The target is a transcriptional regulator of the PadR-like family: MRWFQSGTRRDICILLGGAEDGELPAQKLKTRLERHYDDRIEPQQFYGSIEDLERKGFVESRTDGLSDVYALTGGGERRLRDHYEWMRDRLE

The starting antibody Fv, with each chain numbered sequentially: VH: EVQLVESGGGLVRPGRSLRLSCTVSGFTLSDYSMSWVRQAPGKGLEWISFIRIKKYDYTKEYAASVKGRFTISRDDSKNIAYLQMNSLKTEDTAVYYCTRGGPVSGSSGGRSGMEVWGQGTTVTVSS VL: DIQMTQSPSSLSASVGDRVTITCRTSQDDDDDIAWYQQKPGKAPKLLIFDADKLHTGVPSRFSGSGSGTVFTLTISSLQPEDFAAYYCQQDDNGRFTFGQGTRLEIK

Backbone model:
């Protein structure tokens, strides 16, 4: 299974990995992603990416009242760190 | 026992509408995404629609062949999924299956594929 | 959208034969590939998920392999109950595509 064939899935993981509390509510994550792209993301594209990341074990969620809060799993953190190190080795 | 039972099929003239139901038992519908897949007589399988759970804002996907005419929905409190089929055409004649995917999260991780299928309901669109 | 090309479209074989069915995708994508068996008048049945993982209750003579754009289903020793139609499927974030199908017939 290849990591990050979709830029959206990669960027969701980056935003979660960089979150101050290690997690983000769904709407805040979507808003930050849209700001990153300077464009709107259709709900099915956003939630389809989240579902895929959860199904593949890179992202997990919990319910906080009426909303969902997302965070990287240990596997997600490892794959993100591997990607960061790959980038670092190529750019530095 | 996990079961999906489709109902609401029948004979209908072109331009008319039908509503299919998928009644589930043996599991909690609200935990699973659902699809509709159809098969015309003597033909292969064609995916037509998909609906996600509340966690993913009930977002939906449609095949180009049905987009704008068909609407997938779910009532999790009743354990029923639906397919509203409007503006029916003769090429919509098929056996319609509802399907359930695997769990999104769990001890074994994610799974692709449609793990559970109903036995299908037949829709015939003819003058 | 992703296109799935399945080959061969039909295949004649004898009990005990090893058979291979191939599915090609139009895009180099995730290994979100499933394989299904369908007998006449019956609903399809999941055989393989995630390209190479055997679904619960499926005999071990069935196996899946492949990556990138080419995937295969192999039946290592064909049994009488294996004569059926077979379909591959790709899941692209809730948008699914089935191959055209392979009809496996007794020689």
């Amino acid at each position: 299974m290849r990591w990050f064939q979709s830029g959206t899935r990669r960027d969701i993981c980056i935003l979660l990995g960089g979150a101050e509390d290690g997690e983000l509510p769904a709407q805040k994550l979507k808003t930050r992603l849209e700001r990153h792209y300077d464009d709107r993301i259709e709900p099915q594209q956003f939630y389809g990416s989240i579902e895929d990341l959860e199904r593949k074990g890179f992202v997990e969620s919990r319910t906080d009242g009426l909303s969902d809060v997302y965070a990287l799993t240990g596997g997600g953190e490892r794959r993100l760190r591997d990607h960061y190190e790959w980038m670092r080795d190529r750019l530095e | 026992e996990v079961q999906l039972v489709e109902s609401g099929g029948g004979l209908v003239r072109p331009g008319r509408s039908l509503r299919l139901s998928c009644t589930v038992s043996g599991f909690t519908l609200s935990d699973y995404s659902m699809s509709w897949v159809r098969q015309a007589p003597g033909k292969g399988l064609e995916w037509i629609s998909f609906i996600r759970i509340k966690k993913y804002d009930y977002t939906k996907e449609y095949a180009a062949s049905v987009k704008g005419r068909f609407t997938i929905s779910r009532d999790d409190s009743k354990n029923i999924a639906y397919l509203q089929m409007n503006s029916l055409k003769t090429e919509d004649t098929a056996v319609y299956y509802c399907t359930r995917g695997g769990p999104v999260s769990g001890s074994s991780g994610g799974r692709s594929g449609m793990e559970v299928w109903g036995q299908g309901t037949t829709v015939t669109v003819s003058s | 959208d992703i296109q799935m090309t399945q080959s061969p479209s039909s295949l004649s074989a004898s009990v005990g034969d090893r058979v291979t069915i191939t599915c090609r995708t139009s895009q180099d994508d995730d290994d979100d590939i499933a394989w299904y068996q369908q007998k006449p008048g019956k609903a399809p049945k999941l055989l393989i998920f995630d390209a190479d993982k055997l679904h619960t209750g499926v005999p071990s003579r069935f196996s899946g392999s492949g990556s990138g754009t080419v995937f295969t289903l192999t039946i290592s020793s064909l049994q009488p109950e294996d004569f059926a139609a077979y379909y591959c499927q790709q899941d692209d974030n809730g948008r699914f595509t089935f191959g055209q199908g392979t009809r496996l017939e007794i020689k």

All structures and binding effects here are computed estimates, untested by experiment.

## Design 1

The edits are heavy Ser33→Glu and Tyr56→Asp. The serine hydrogen-bonds to target Glu51, while the CDR-H2 tyrosine packs against target Tyr47, Ile50 and Glu51 and hydrogen-bonds to Glu54.

The pair is predicted to destabilize the complex greatly. No reliable pose emerges, plausibly because a ring is lost and two acids face target glutamates.

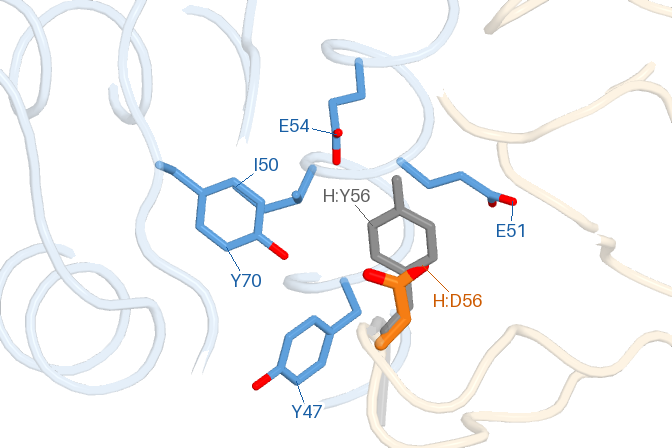
Heavy Tyr56→Asp overlaid on the parent's pose near target Tyr47, Ile50, Glu51 and Glu54, with old side chains gray, new ones orange and target residues blue. In every panel, a dashed line is a polar contact in that particular model; a bond that most other predictions lack is treated as absent in the text.

## Design 2

Heavy Tyr56→Gly comes with heavy Asp57→Glu. Both original residues rest against target Tyr47.

The modeled interface binds far worse, and its geometry is uncertain. Glycine cannot replace the ring's packing, which seems the likelier cause.

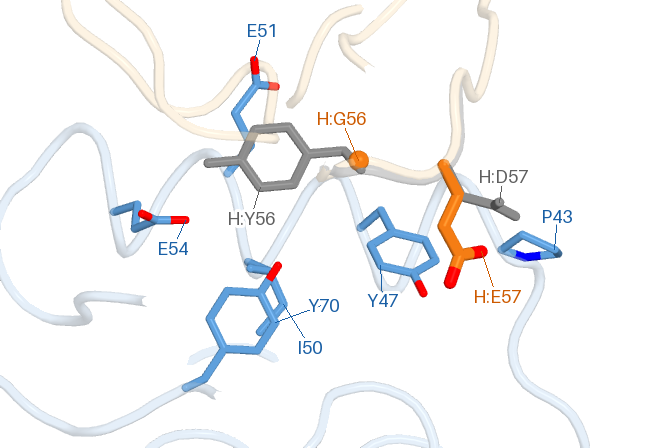
Heavy Tyr56→Gly and Asp57→Glu on the parent's pose, near target Tyr47 and Glu54.

## Design 3

Heavy Arg52→Lys and Lys55→His alter two CDR-H2 bases. The arginine forms a salt bridge with target Glu51; the lysine forms one with target Glu54 and hydrogen-bonds to Ser61.

Predicted affinity is severely compromised, with no dependable pose. Lysine lacks arginine's forked tip, and histidine is short and mostly neutral, so either bridge could suffer.

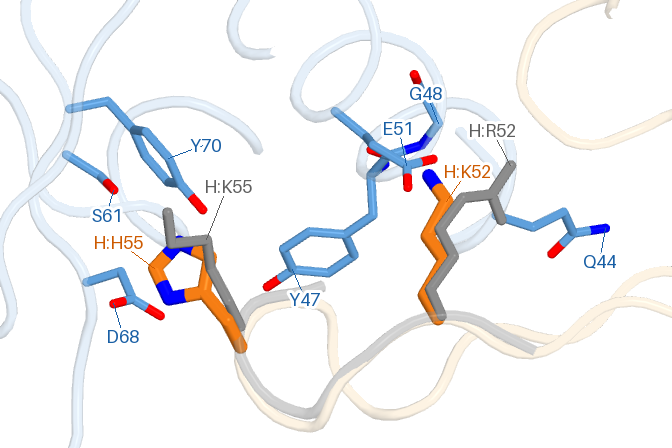
Heavy Arg52→Lys and Lys55→His on the parent's pose, near target Glu51 and Ser61.

## Design 4

Heavy Phe50→Met changes a residue that grazes target Glu51, and heavy Tyr56→Arg replaces the ring lying on target Tyr47.

The computed outcome is strongly negative for binding, and the antibody cannot be placed reliably. Positive charge might suit the nearby glutamates, but perhaps cannot make up for aromatic packing.

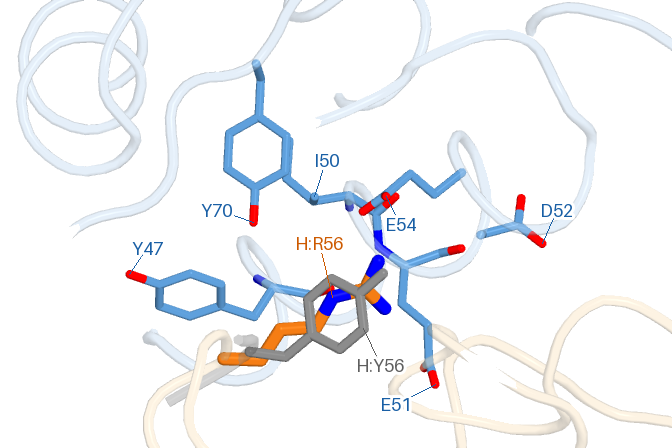
Heavy Tyr56→Arg on the parent's pose, near target Tyr47, Glu51 and Glu54.

## Design 5

Heavy Tyr56→Asn is paired with light Asn93→Tyr, in CDR-L3, where the asparagine brushes target Arg9, Gly48, Ser49 and Asp52.

The model suggests a much weaker binder than the parent, without a clear pose. Four different replacements of heavy Tyr56 now suggest that its ring matters, though each has a companion edit.

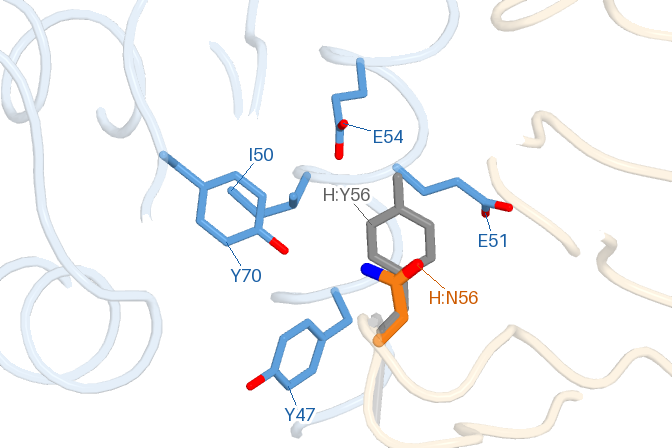
Heavy Tyr56→Asn on the parent's pose, near target Tyr47 and Ile50.

## Design 6

The edits are heavy Phe50→Leu and Thr59→Ile. The phenylalanine skims target Glu51, and the threonine sits against target Pro43, Gln44 and Tyr47.

The predicted hold on the target is far looser, with no trustworthy pose. Isoleucine may crowd a snug site, or the phenylalanine may support CDR-H2.

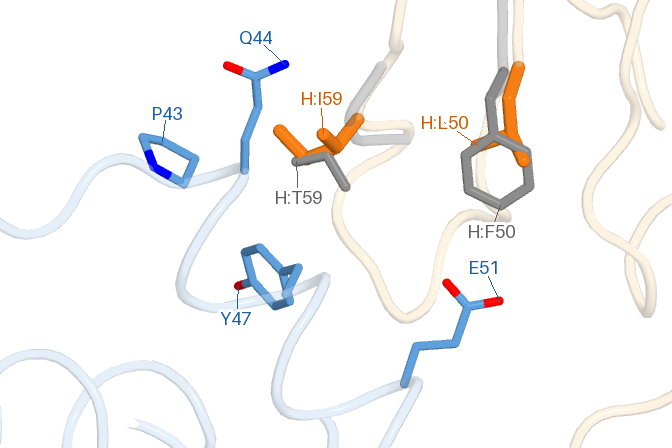
Heavy Thr59→Ile and Phe50→Leu with target Pro43, Gln44, Tyr47 and Glu51.

## Design 7

Heavy Asp57→Glu lengthens the acid touching target Tyr47. Heavy Ser107→Glu changes a CDR-H3 residue with no lasting target contact.

Together they are predicted to stabilize the complex, and this design becomes the parent. Heavy Glu57 still packs against target Tyr47 and heavy Glu107 finds no stable partner, so contacts leave the gain unexplained. Tolerance of Glu57 does point to the lost tyrosine as the problem in design 2.

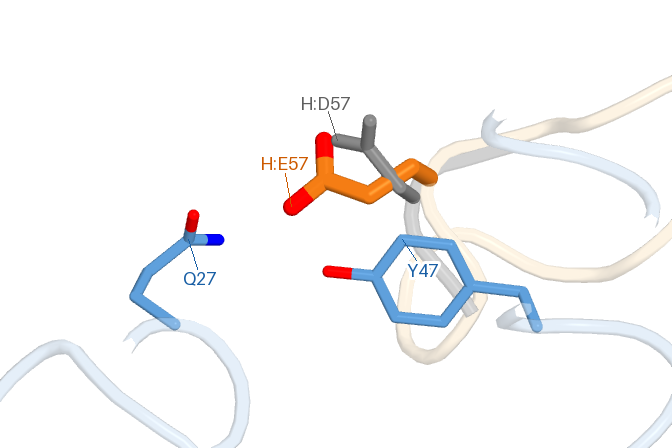
Heavy Asp57→Glu with target Gln27 and Tyr47.

## Design 8

Heavy Lys55→Asp accompanies heavy Gly109→Leu. In this parent, the lysine engages target Glu54 and Ser61 and also lies against Asp68 and Tyr70; the glycine has no regular contact.

This interface is expected to bind far worse, and no convincing pose results. Aspartate probably turns attraction into repulsion, while leucine may restrict CDR-H3.

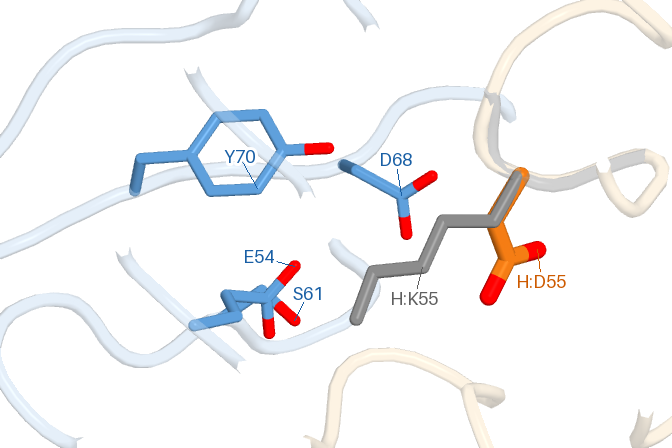
Heavy Lys55→Asp on the parent's pose, near target Glu54, Ser61, Asp68 and Tyr70.

## Design 9

Heavy Arg52→Thr replaces the residue that packs against target Gly48 and bridges to Glu51. Heavy Ser105→Asp changes one at the edge of target Glu54.

Computed affinity falls sharply, leaving the pose unresolved. Threonine cannot form the salt bridge, and the new acid may repel target Glu54.

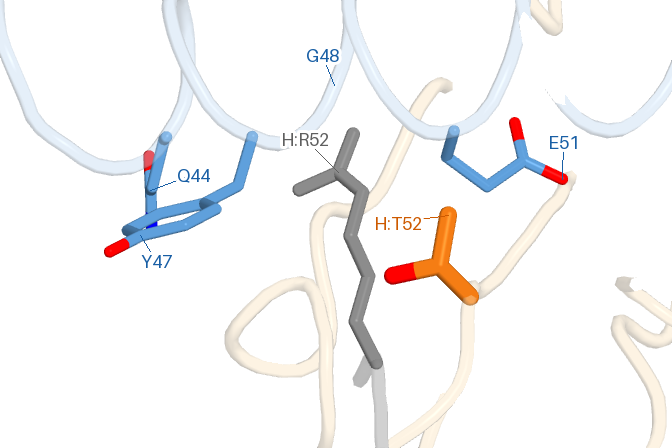
Heavy Arg52→Thr with target Gln44, Tyr47, Gly48 and Glu51.

## Design 10

Heavy Arg52→Ile, opposite target Glu51, joins heavy Gly110→Ser, whose glycine shares a backbone hydrogen bond with target Arg55.

The prediction is strongly negative for binding, with no settled pose. Isoleucine offers the glutamate no charge partner, and serine may disturb the loop's backbone.

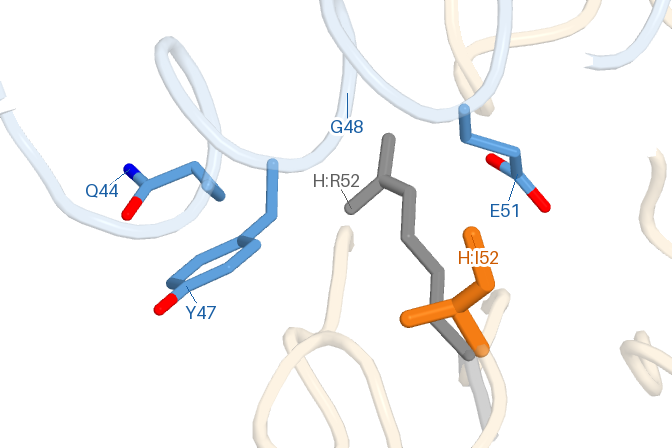
Heavy Arg52→Ile on the parent's pose, near target Gly48 and Glu51.

## Design 11

The edits are heavy Val104→Asp and light Asp32→Tyr. The valine packs against target Glu51 and Glu54. The CDR-L1 aspartate bridges to target Lys56 but lies near the like-charged Asp52.

The variant is predicted to be a much weaker binder, and its placement is unclear. Losing the bridge and putting an acid beside two glutamates probably outweigh any relief near target Asp52.

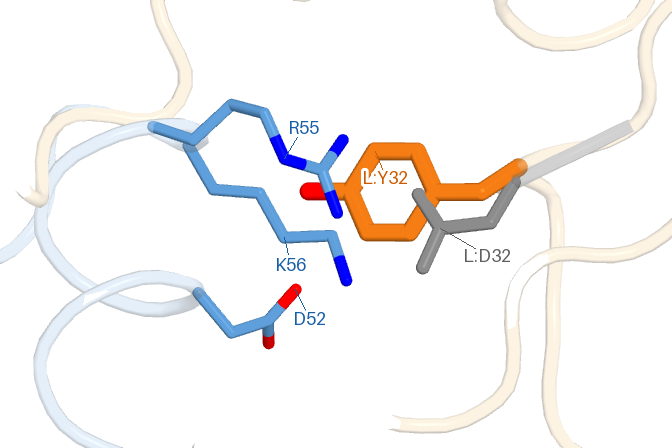
Light Asp32→Tyr on the parent's pose, near target Asp52, Arg55 and Lys56.

## Design 12

Heavy Ser108→Glu and light Asp92→Ile change CDR-H3 and CDR-L3 residues that make no persistent target contact.

The modeled hold is firmer, making this the new parent. Neither new residue contacts the target steadily, but neighboring light Asn93 trades its hydrogen bond to target Arg9 for one to the Ser49 backbone. Any benefit is probably indirect.

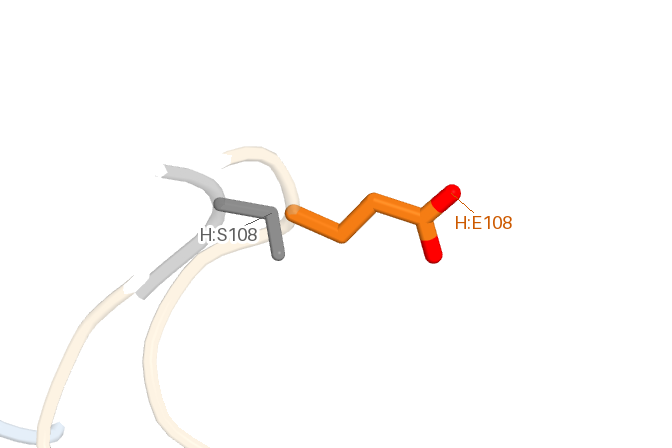
Heavy Ser108→Glu, with no target residue close enough to draw.

## Design 13

Heavy Arg52→Tyr, facing target Gly48 and Glu51, comes with heavy Pro103→Glu. The proline's backbone hydrogen-bonds to target Arg55.

The edits are predicted to destabilize the complex greatly. Tyrosine keeps the packing but loses the salt bridge, and heavy Glu103 loses touch with the target. Heavy Ser33 and light Asn93 also lose hydrogen bonds. New contacts from heavy Glu57 to target Tyr47 and light Asp31 to target Arg2 apparently cannot compensate.

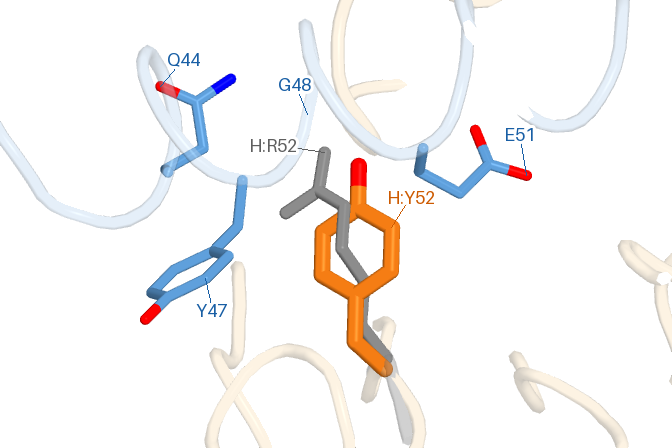
Heavy Arg52→Tyr with target Gln44, Tyr47, Gly48 and Glu51.

## Design 14

Heavy Pro103→Val alters the same partner of target Arg55, while light Asp28→Leu changes a residue without steady contact in this parent.

The computed interface binds worse. The leucine only grazes target Gln5, and light Asp31 gains a salt bridge to target Arg2. However, heavy residues 102, 103 and 111 all lose backbone hydrogen bonds to target Arg55, suggesting that proline shapes this loop.

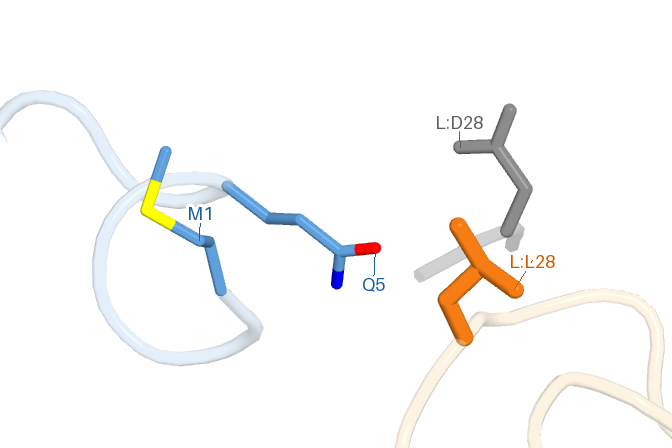
Light Asp28→Leu with target Met1 and Gln5.

## Design 15

The edits are light Asp29→Asn and Asn93→Glu. The aspartate lightly touches target Arg2 and Gln5; the asparagine packs against target Gly48 and hydrogen-bonds to the Ser49 backbone.

Predicted affinity improves, and both edits are kept. Light Asn29 makes a backbone hydrogen bond with target Arg2. Light Glu93 keeps the packing, hydrogen-bonds to target Ser49 and adds a backbone bond with Asp52. Light Asp30 gains contacts with target Phe4 and Gln5, heavy Glu57 hydrogen-bonds to target Tyr47, and light Asp32 no longer crowds target Asp52. This richer network probably outweighs heavy Tyr56 losing contact with target Ile50.

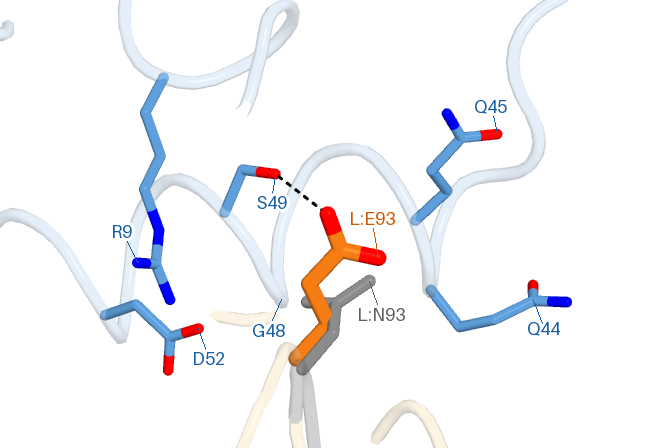
Light Asn93→Glu with target Arg9, Gly48, Ser49 and Asp52.

## What the predictions favor

Design 15 is the best overall, with a confidently modeled interface and far better predicted binding than the start. It carries heavy Asp57→Glu, Ser107→Glu and Ser108→Glu, and light Asp29→Asn, Asp92→Ile and Asn93→Glu.

Its sequence is: VH: EVQLVESGGGLVRPGRSLRLSCTVSGFTLSDYSMSWVRQAPGKGLEWISFIRIKKYEYTKEYAASVKGRFTISRDDSKNIAYLQMNSLKTEDTAVYYCTRGGPVSGEEGGRSGMEVWGQGTTVTVSS VL: DIQMTQSPSSLSASVGDRVTITCRTSQDNDDDIAWYQQKPGKAPKLLIFDADKLHTGVPSRFSGSGSGTVFTLTISSLQPEDFAAYYCQQDIEGRFTFGQGTRLEIK

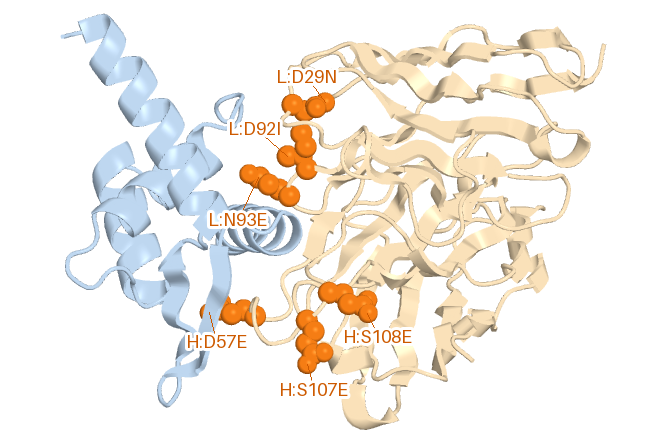
The final complex, with the target pale blue, the binder pale orange and changed side chains as orange spheres.

Because edits come in pairs, individual roles remain inferences. The predictions favor arginine at heavy 52 and lysine at heavy 55 against target Glu51 and Glu54, with tyrosine at heavy 56 on target Tyr47. They also favor keeping heavy Ser33, Phe50, Thr59 and Val104 along that helix, and heavy Pro103 to present backbone to target Arg55. Light Asp30, Asp32 and Asp50 supply acids for the basic patch of target Arg9 and Lys56.

Modeled gains come from the margins: glutamate at heavy 57 and light 93, asparagine at light 29, and loop positions without steady contact. Avoid removing the central ring or salt bridges, reshaping CDR-H3 around target Arg55, or placing acids against target Glu51 and Glu54.